# Designing a minibinder for a FUR family regulator

The target is a FUR family transcriptional regulator from Alcanivoracaceae.

Target sequence: MVSTEQALAQAEQQCQQQGARFTAARRRVLAILLAQPQPQTAYQILDLLRAEQPGAQPPTVYRALDFLLRHALVHRIESTNSYLACNSPHTHDDDAGHHWPQFLLCDACGDTREVPLASELRQALARQANEYGFHIGQRPLEVHGLCPRCQGGQ

Starting binder: RPLSPAGRRLFDAFFSAYFRRRYRARAAAARRRGGNDDDDEDALDALEEQEDEAFYRMMMEIILRFQQ

Predicted starting complex, target first:
């Protein structure tokens, strides 16, 4: 598992290669998300940031998340309006977009896991979509279900 | 400034809606230019700073009013 500092160094290098500024605020919000085991909402991120900078305001979080999303350093979970650090920092930029993650979301407790979409499953989804003339996009899939803990709570 | 659980949900909903609309607008603009330029992003951030502050103030006014 990559440490938080290693992940931050990789993000800074990626930003430098793209000519983007990895400001202290952008770095700090990413560090907060890397330290959390589960996705965080914007309000939760603000709370955590204020623990370090009591005067932090929502625009600080808003701008940092906008930057981090644009540079694929974080993902947004649409179902829960939450954010998590990208588990796969390099996104291959070929035209086909052959690598994208999926999220497994527990409907009972909110546990969320980013997993790579298996190559054979991705191909099966693409074939099915193509049968309807549909070209699937690169947004992560959100797959709802129950985590092992919540399955045991029967 | 503690928000109630309902206020936190409203905060996240407003934040998400505002963020999504801006992100889509920037993506559309980038397609028209046909390129990626991070200097453009910094200029857009600076230009939009007042709009973001105005949105924040409006959002908080609405949320706090509903909590009263």
């Amino acid at each position: 598992m990559v440490s938080t500092e290693q992940a931050l160094a990789q993000a800074e290098q990626q930003c430098q290669q793209q000519g983007a500024r990895f400001t202290a605020a952008r770095r700090r919000v990413l560090a907060i998300l890397l330290a959390q085991p589960q996705p965080q909402t914007a309000y939760q991120i603000l709370d955590l940031l204020r623990a370090e900078q009591p005067g932090a305001q929502p625009p600080t979080v808003y701008r940092a998340l906008d930057f981090l999303l644009r540079h694929a350093l974080v993902h947004r979970i649409e179902s829960t309006n939450s954010y998590l650090a990208c588990n796969s920092p390099h996104t291959h930029d070929d035209d086909a977009g052959h690598h994208w993650p999926q999220f497994l979301l527990c409907d009972a407790c909110g546990d969320t896991r980013e997993v790579p979409l298996a190559s054979e499953l991705r191909q099966a989804l693409a074939r099915q979509a193509n049968e309807y003339g549909f070209h699937i996009g690169q947004r992560p899939l959100e797959v709802h279900g129950l985590c092992p803990r919540c399955q045991g709570g029967q | 400034r503690p928000l109630s659980p309902a206020g936190r949900r409203l905060f996240d909903a407003f934040f998400s809606a505002y963020f999504r609309r801006r992100y889509r607008a920037r993506a559309a603009a980038a397609r028209r230019r046909g390129g990626n330029d991070d200097d453009d992003e910094d200029a857009l951030d600076a230009l939009e700073e007042q709009e973001d502050e105005a949105f924040y103030r409006m959002m908080m006014e609405i949320i706090l009013r509903f909590q009263q």

All structures and binding effects here come from computation rather than measurement.

## The face of the binder's first helix

True or false: would swapping the binder's Phe15→Arg and Phe19→Val outperform the starting design, our first reference?

Prediction: False, it would underperform badly. Both rings lie against target Tyr62 in the reference, and the new design cannot be placed reliably. A charge and a small side chain probably make poor substitutes for aromatic packing.

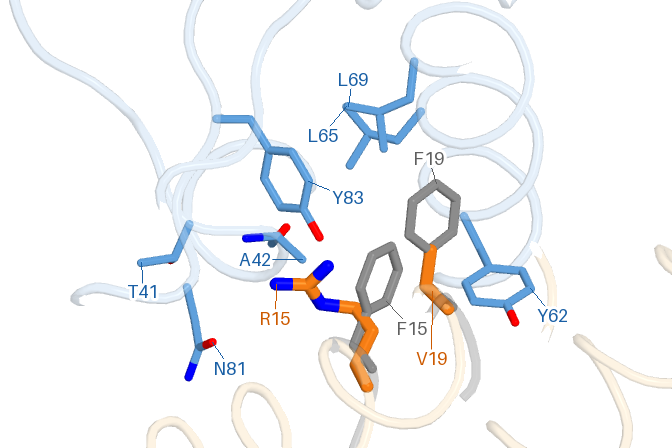
Phe15→Arg and Phe19→Val overlaid on the earlier pose near target Tyr62 and Leu65, with old side chains gray, new ones orange and target residues blue. Only one of the repeated predictions is pictured each time, with dashes for its possible hydrogen bonds; the text counts only contacts that most of the models share.

Do Phe15→Trp and Glu49→Asn together hurt or help binding?

Prediction: They hurt. Binder Glu49 only grazes target Arg63, so suspicion falls on the bulkier ring beside target Tyr62, though no dependable pose emerges to confirm this.

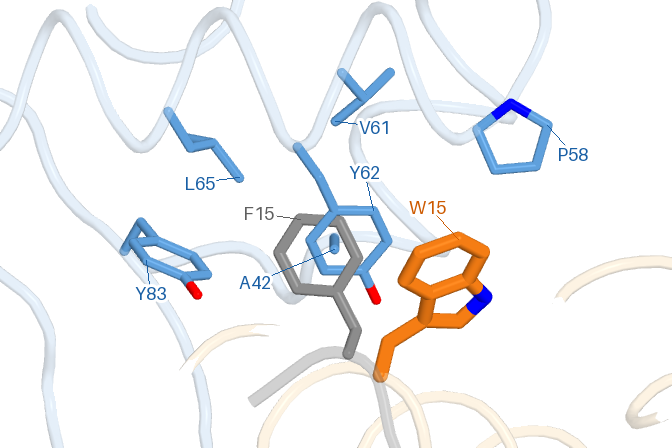
Phe15→Trp among target Ala42, Val61, Tyr62 and Leu65.

Would you expect Leu3→Val with Ser16→Asp to help the binder engage?

Prediction: No, they should hinder it. Binder Leu3 rests on target Tyr43, and Ser16 hydrogen-bonds to target Arg76. Aspartate might seem a natural partner for arginine, but the new arrangement is uncertain and either swap could be responsible.

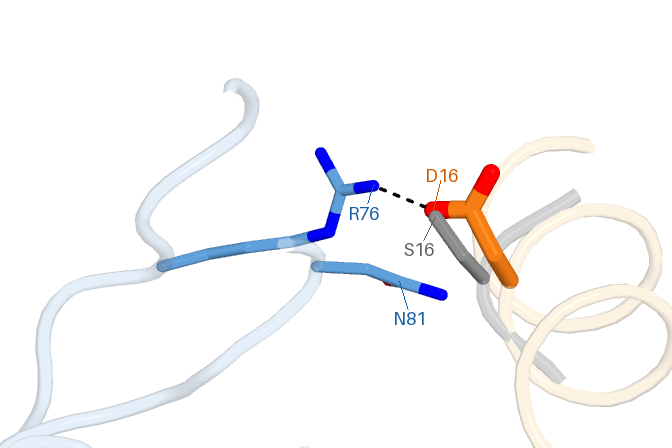
Ser16→Asp beside target Arg76 and Asn81.

After Phe15→Leu alone, does the binder bind more or less avidly?

Prediction: Less avidly, it seems, and without a clear pose. Leucine is still hydrophobic, which suggests that the surface by target Tyr62 prefers phenylalanine's size and flat shape.

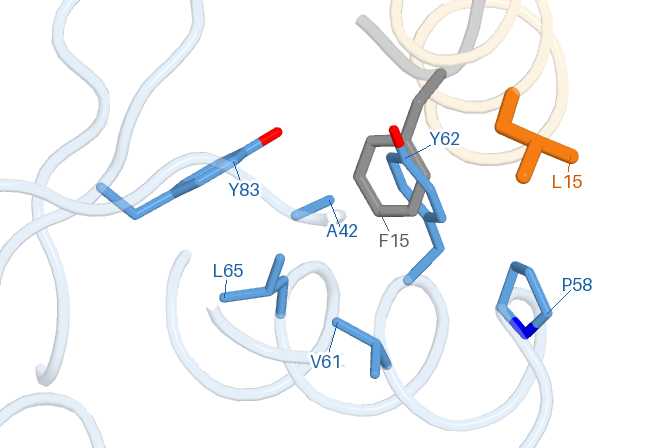
Phe15→Leu near target Tyr62, Leu65 and Tyr83.

What outcome do you expect from Phe11→Lys with Arg20→Tyr?

Prediction: Binding is likely much impaired. In the reference, binder Phe11 meets target Tyr43 and Pro58, while Arg20 pairs with target Glu78 despite nearby arginines. The swaps remove both a nonpolar ring and a salt-bridge partner, and the resulting complex is poorly defined.

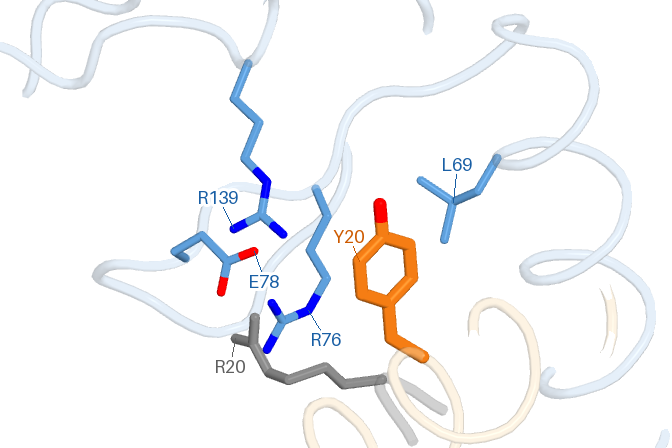
Arg20→Tyr overlaid on the earlier pose, near target Arg76, Glu78 and Arg139.

Is binding gained or reduced with Tyr23→Glu?

Prediction: Gained. Binder Tyr23 only brushes target Asp66, and glutamate finds no lasting partner. The benefit may be indirect: binder Phe11 now reaches target Leu46, and Glu53 meets target Pro59. This design becomes the reference.

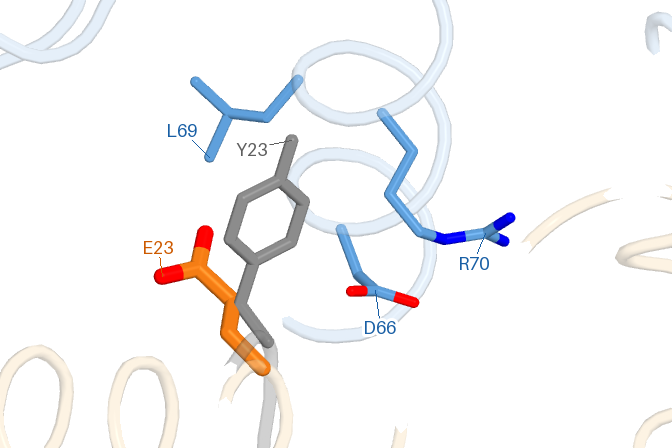
Tyr23→Glu near target Asp66, Leu69 and Arg70.

## Around target Tyr43, Pro58 and Pro59

True or false: would Glu53→Arg outperform the reference?

Prediction: False, the two would roughly tie. Arginine keeps little contact with target Pro59, while binder Asp45 gains a salt bridge to target Arg26 and contacts with target Arg63. These changes may cancel out, and Glu53 stays.

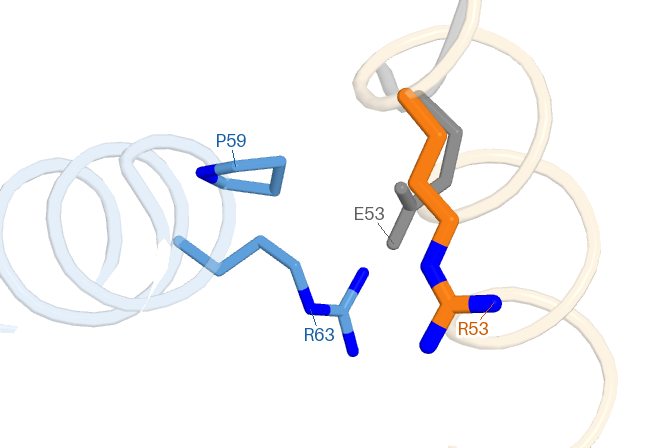
Glu53→Arg beside target Pro59 and Arg63.

Do Phe11→Leu and Arg22→His hurt or help?

Prediction: They hurt greatly, leaving the binder's placement uncertain. Binder Phe11 nestles among target Ala42, Tyr43, Leu46 and Pro58, whereas Arg22 has no consistent partner in this reference. An underfilled pocket is the likelier cause, though the swaps are not separated.

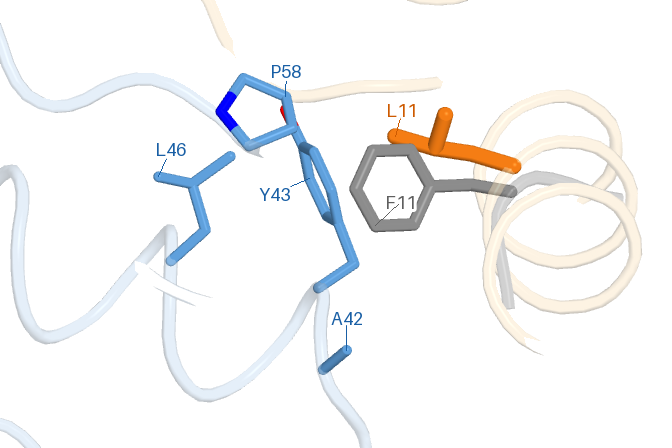
Phe11→Leu among target Ala42, Tyr43, Leu46 and Pro58.

Would you expect Phe11→Val with Arg26→Ala to aid engagement?

Prediction: No, they should hinder it severely. Valine offers that pocket even less bulk, and alanine cannot keep binder Arg26's salt bridge to target Asp66. Both losses may matter, but there is no trustworthy pose to inspect.

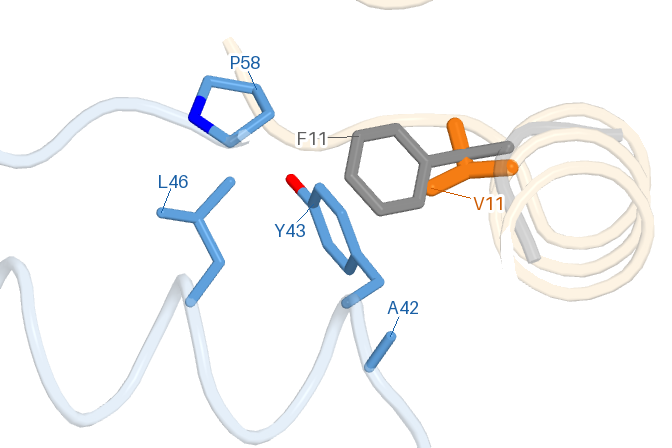
Phe11→Val near target Tyr43, Leu46 and Pro58.

After Glu53→Leu, is binding more or less avid?

Prediction: Less avid, it seems. Leucine still touches target Pro59, but binder Leu3 loses its backbone hydrogen bond with target Tyr43, and Glu49 leaves target Arg63. These losses may outweigh a new salt bridge from binder Asp45 to target Arg26.

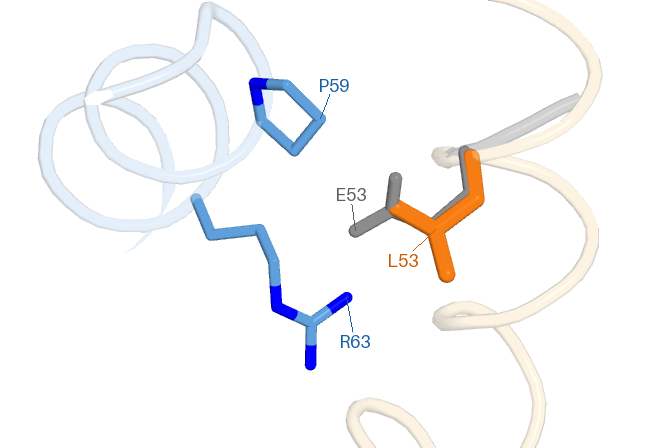
Glu53→Leu beside target Pro59 and Arg63.

How should Phe11→Trp, Arg26→Lys and Glu53→Met together compare with the reference?

Prediction: Likely far worse, with no settled pose. Tryptophan may crowd the pocket by target Tyr43. However, the other swaps alter the binder's partners for target Asp66 and Pro59, so the cause stays open.

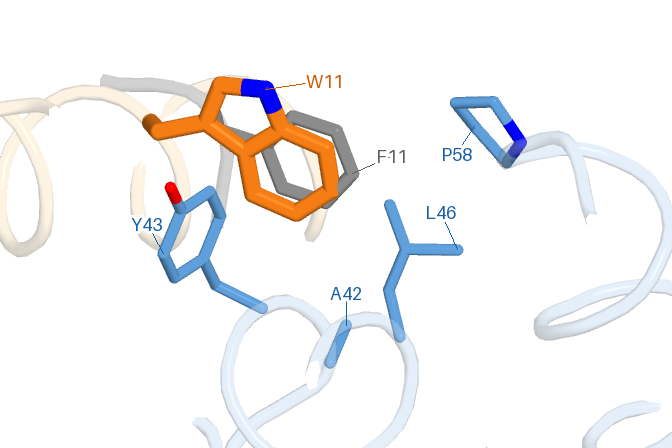
Phe11→Trp among target Ala42, Tyr43, Leu46 and Pro58.

Is binding gained or reduced with Asp12→Asn and Met59→Lys?

Prediction: Sharply reduced. Binder Asp12 hydrogen-bonds to target Thr41 and the backbone of Ala42 and Tyr43, where neutral asparagine is probably a weaker acceptor. Binder Met59 has no persistent target contact, although lysine there could disturb the binder's fold. The new contacts cannot be resolved.

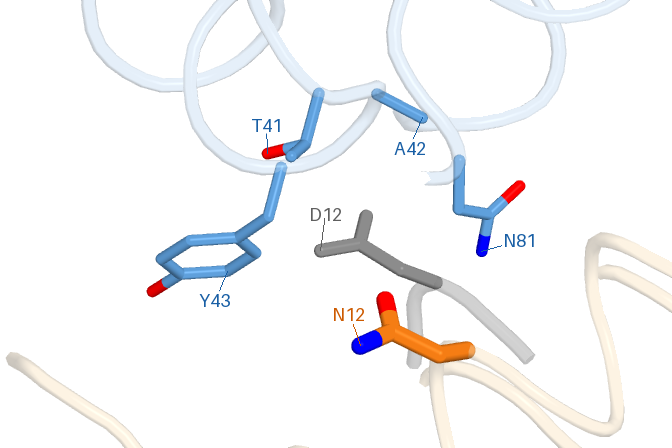
Asp12→Asn overlaid on the earlier pose, by target Thr41, Ala42 and Tyr43.

True or false: would Leu3→Ala with Asp39→Glu beat the reference?

Prediction: False, it would underperform. Alanine, in the binder's opening loop, keeps both the backbone hydrogen bond and the packing with target Tyr43, and position 39 remains unengaged. A smaller nonpolar surface may contribute, as may binder Glu53's lost contact with target Pro59.

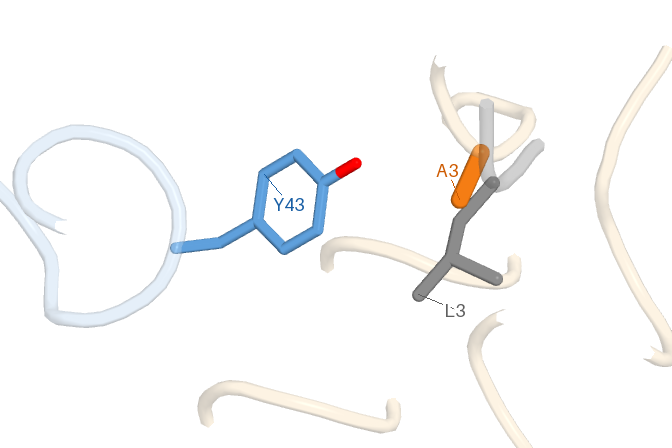
Leu3→Ala beside target Tyr43.

## Along the target helix bearing Tyr62 and Asp66

After Ala13→Val and Phe19→Trp, does the binder hold on more or less avidly?

Prediction: Less avidly, it seems. Binder Phe19 lies against target Leu65, Asp66 and Leu69. Tryptophan instead meets target Pro59, Tyr62 and Arg63 and hydrogen-bonds to Asp66, while position 13 loses a faint contact with target Asn81. The whole pose shifts, separating binder Phe11 from target Ala42 and Leu46, which probably costs more than the new contacts repay.

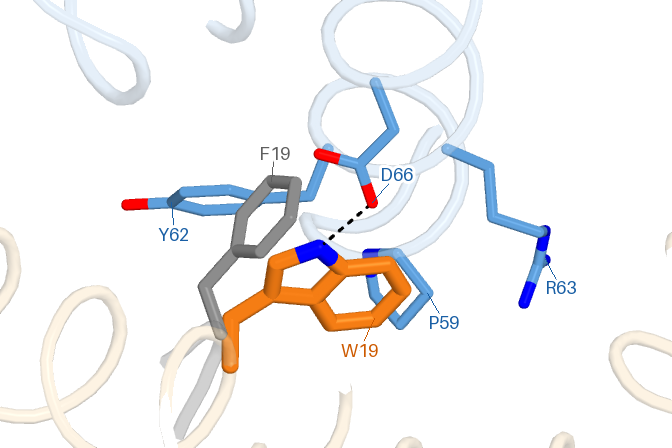
Phe19→Trp near target Pro59, Tyr62, Arg63 and Asp66, with the old binder overlaid on the new pose.

What do you expect from Ser16→Ile, Phe19→Tyr and Glu41→Asp together?

Prediction: Binding is likely improved. Isoleucine trades serine's hydrogen bonds with target Arg76 and Asn81 for packing against them. Tyrosine stays on target Asp66 and Leu69, while position 41 gives up its salt bridge to target Arg70. Binder Phe11 and Phe15 gain backbone hydrogen bonds with target Tyr62, though Asp12 loses its bond to target Thr41. A better overall fit may explain the gain, but no single swap can claim it. All three enter the reference.

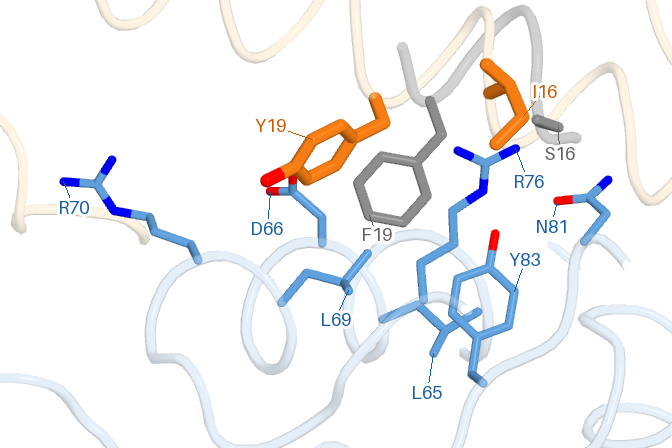
Phe19→Tyr and Ser16→Ile near target Asp66, Leu69, Arg76 and Asn81.

Is binding gained or reduced with Phe14→Leu and Arg22→Ile?

Prediction: Greatly reduced, and the pose becomes unreliable. In this reference, binder Phe14 touches target Tyr62 and Arg22 forms a salt bridge with target Asp66. Losing the ring, the charge or both plausibly loosens the hold on this helix.

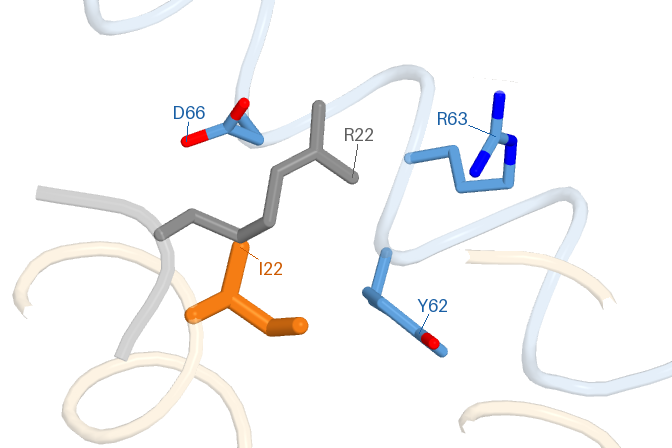
Arg22→Ile near target Tyr62, Arg63 and Asp66.

True or false: would Phe11→Trp, Asp39→Asn and Phe55→Tyr outperform the reference?

Prediction: False, they would fall far short. Binder Phe11 and Phe55 both contact target Tyr62 beforehand, while Asp39 has no regular partner. No convincing complex emerges. Crowding at position 11 is again plausible, although the added hydroxyl at 55 could also interfere.

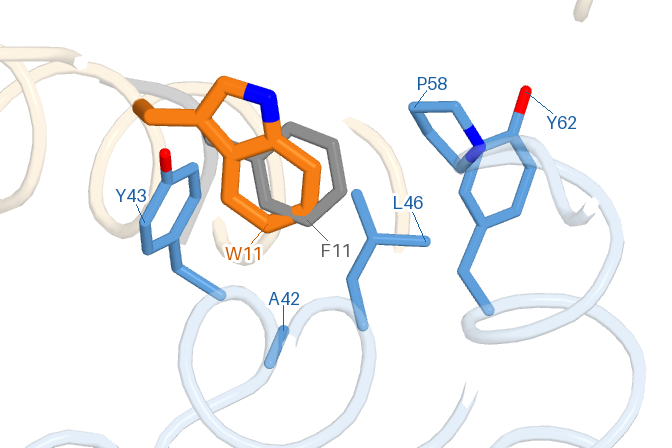
Phe11→Trp among target Tyr43, Leu46, Pro58 and Tyr62.

Do Asp52→Ser and Tyr56→Leu hurt or help?

Prediction: They help. Serine forgoes a salt bridge to target Arg63, while leucine keeps tyrosine's contacts with target Pro59 and Tyr62. Binder Met60 now reaches target Tyr62 as Phe55 leaves it, and Met59 leaves target Pro58. The binder's second helix may sit more comfortably with these smaller side chains. Both swaps are kept.

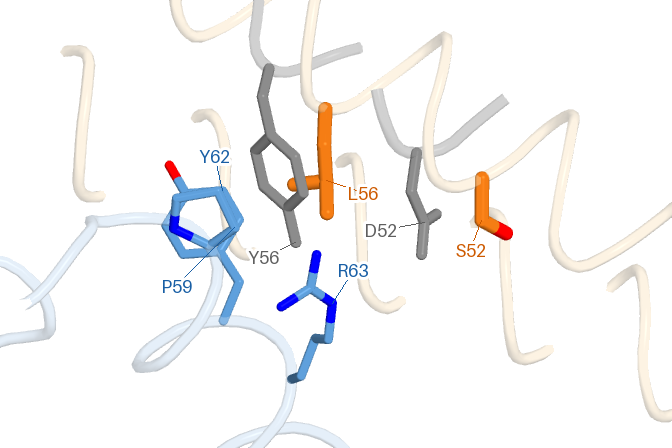
Tyr56→Leu and Asp52→Ser near target Pro59, Tyr62 and Arg63.

## The whole interface

The best design carries Ser16→Ile, Phe19→Tyr, Tyr23→Glu, Glu41→Asp, Asp52→Ser and Tyr56→Leu. It has a confidently modelled interface and is predicted to bind far better than the start.

Final binder: RPLSPAGRRLFDAFFIAYYRRRERARAAAARRRGGNDDDDDDALDALEEQESEAFLRMMMEIILRFQQ

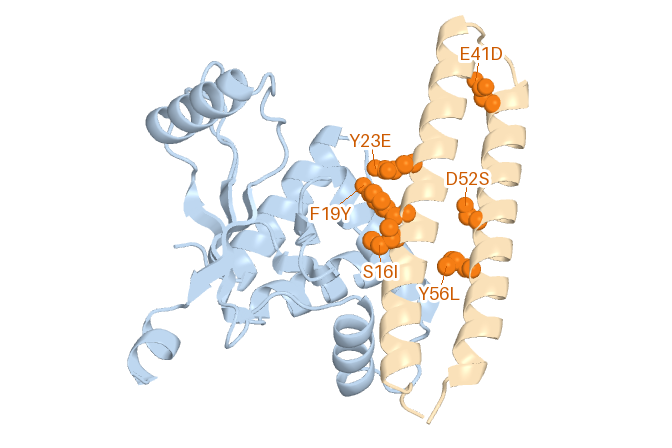
The final complex, with the target pale blue, the binder pale orange and side chains that differ from the start as orange spheres.

The predictions favor an aromatic core on the binder's first helix: Phe11 in the pocket of target Ala42, Tyr43, Leu46 and Pro58, with Phe14 and Phe15 against target Tyr62. Every design that replaces one of these rings fares worse, though only Phe15 is tested alone.

Around that core, they favor keeping binder Leu3 on target Tyr43, Asp12 at the target's backbone, and Arg22 and Arg26 opposite target Asp66. Binder Ile16, Tyr19 and Leu56 supply packing, each adopted alongside other swaps. At the edge, glutamate is preferred to tyrosine at 23, and either glutamate or arginine does better than leucine at 53.

The changes to avoid are shrinking, enlarging or charging the core rings, neutralizing the charged anchors, and adding bulk that may pull binder Phe11 from its pocket.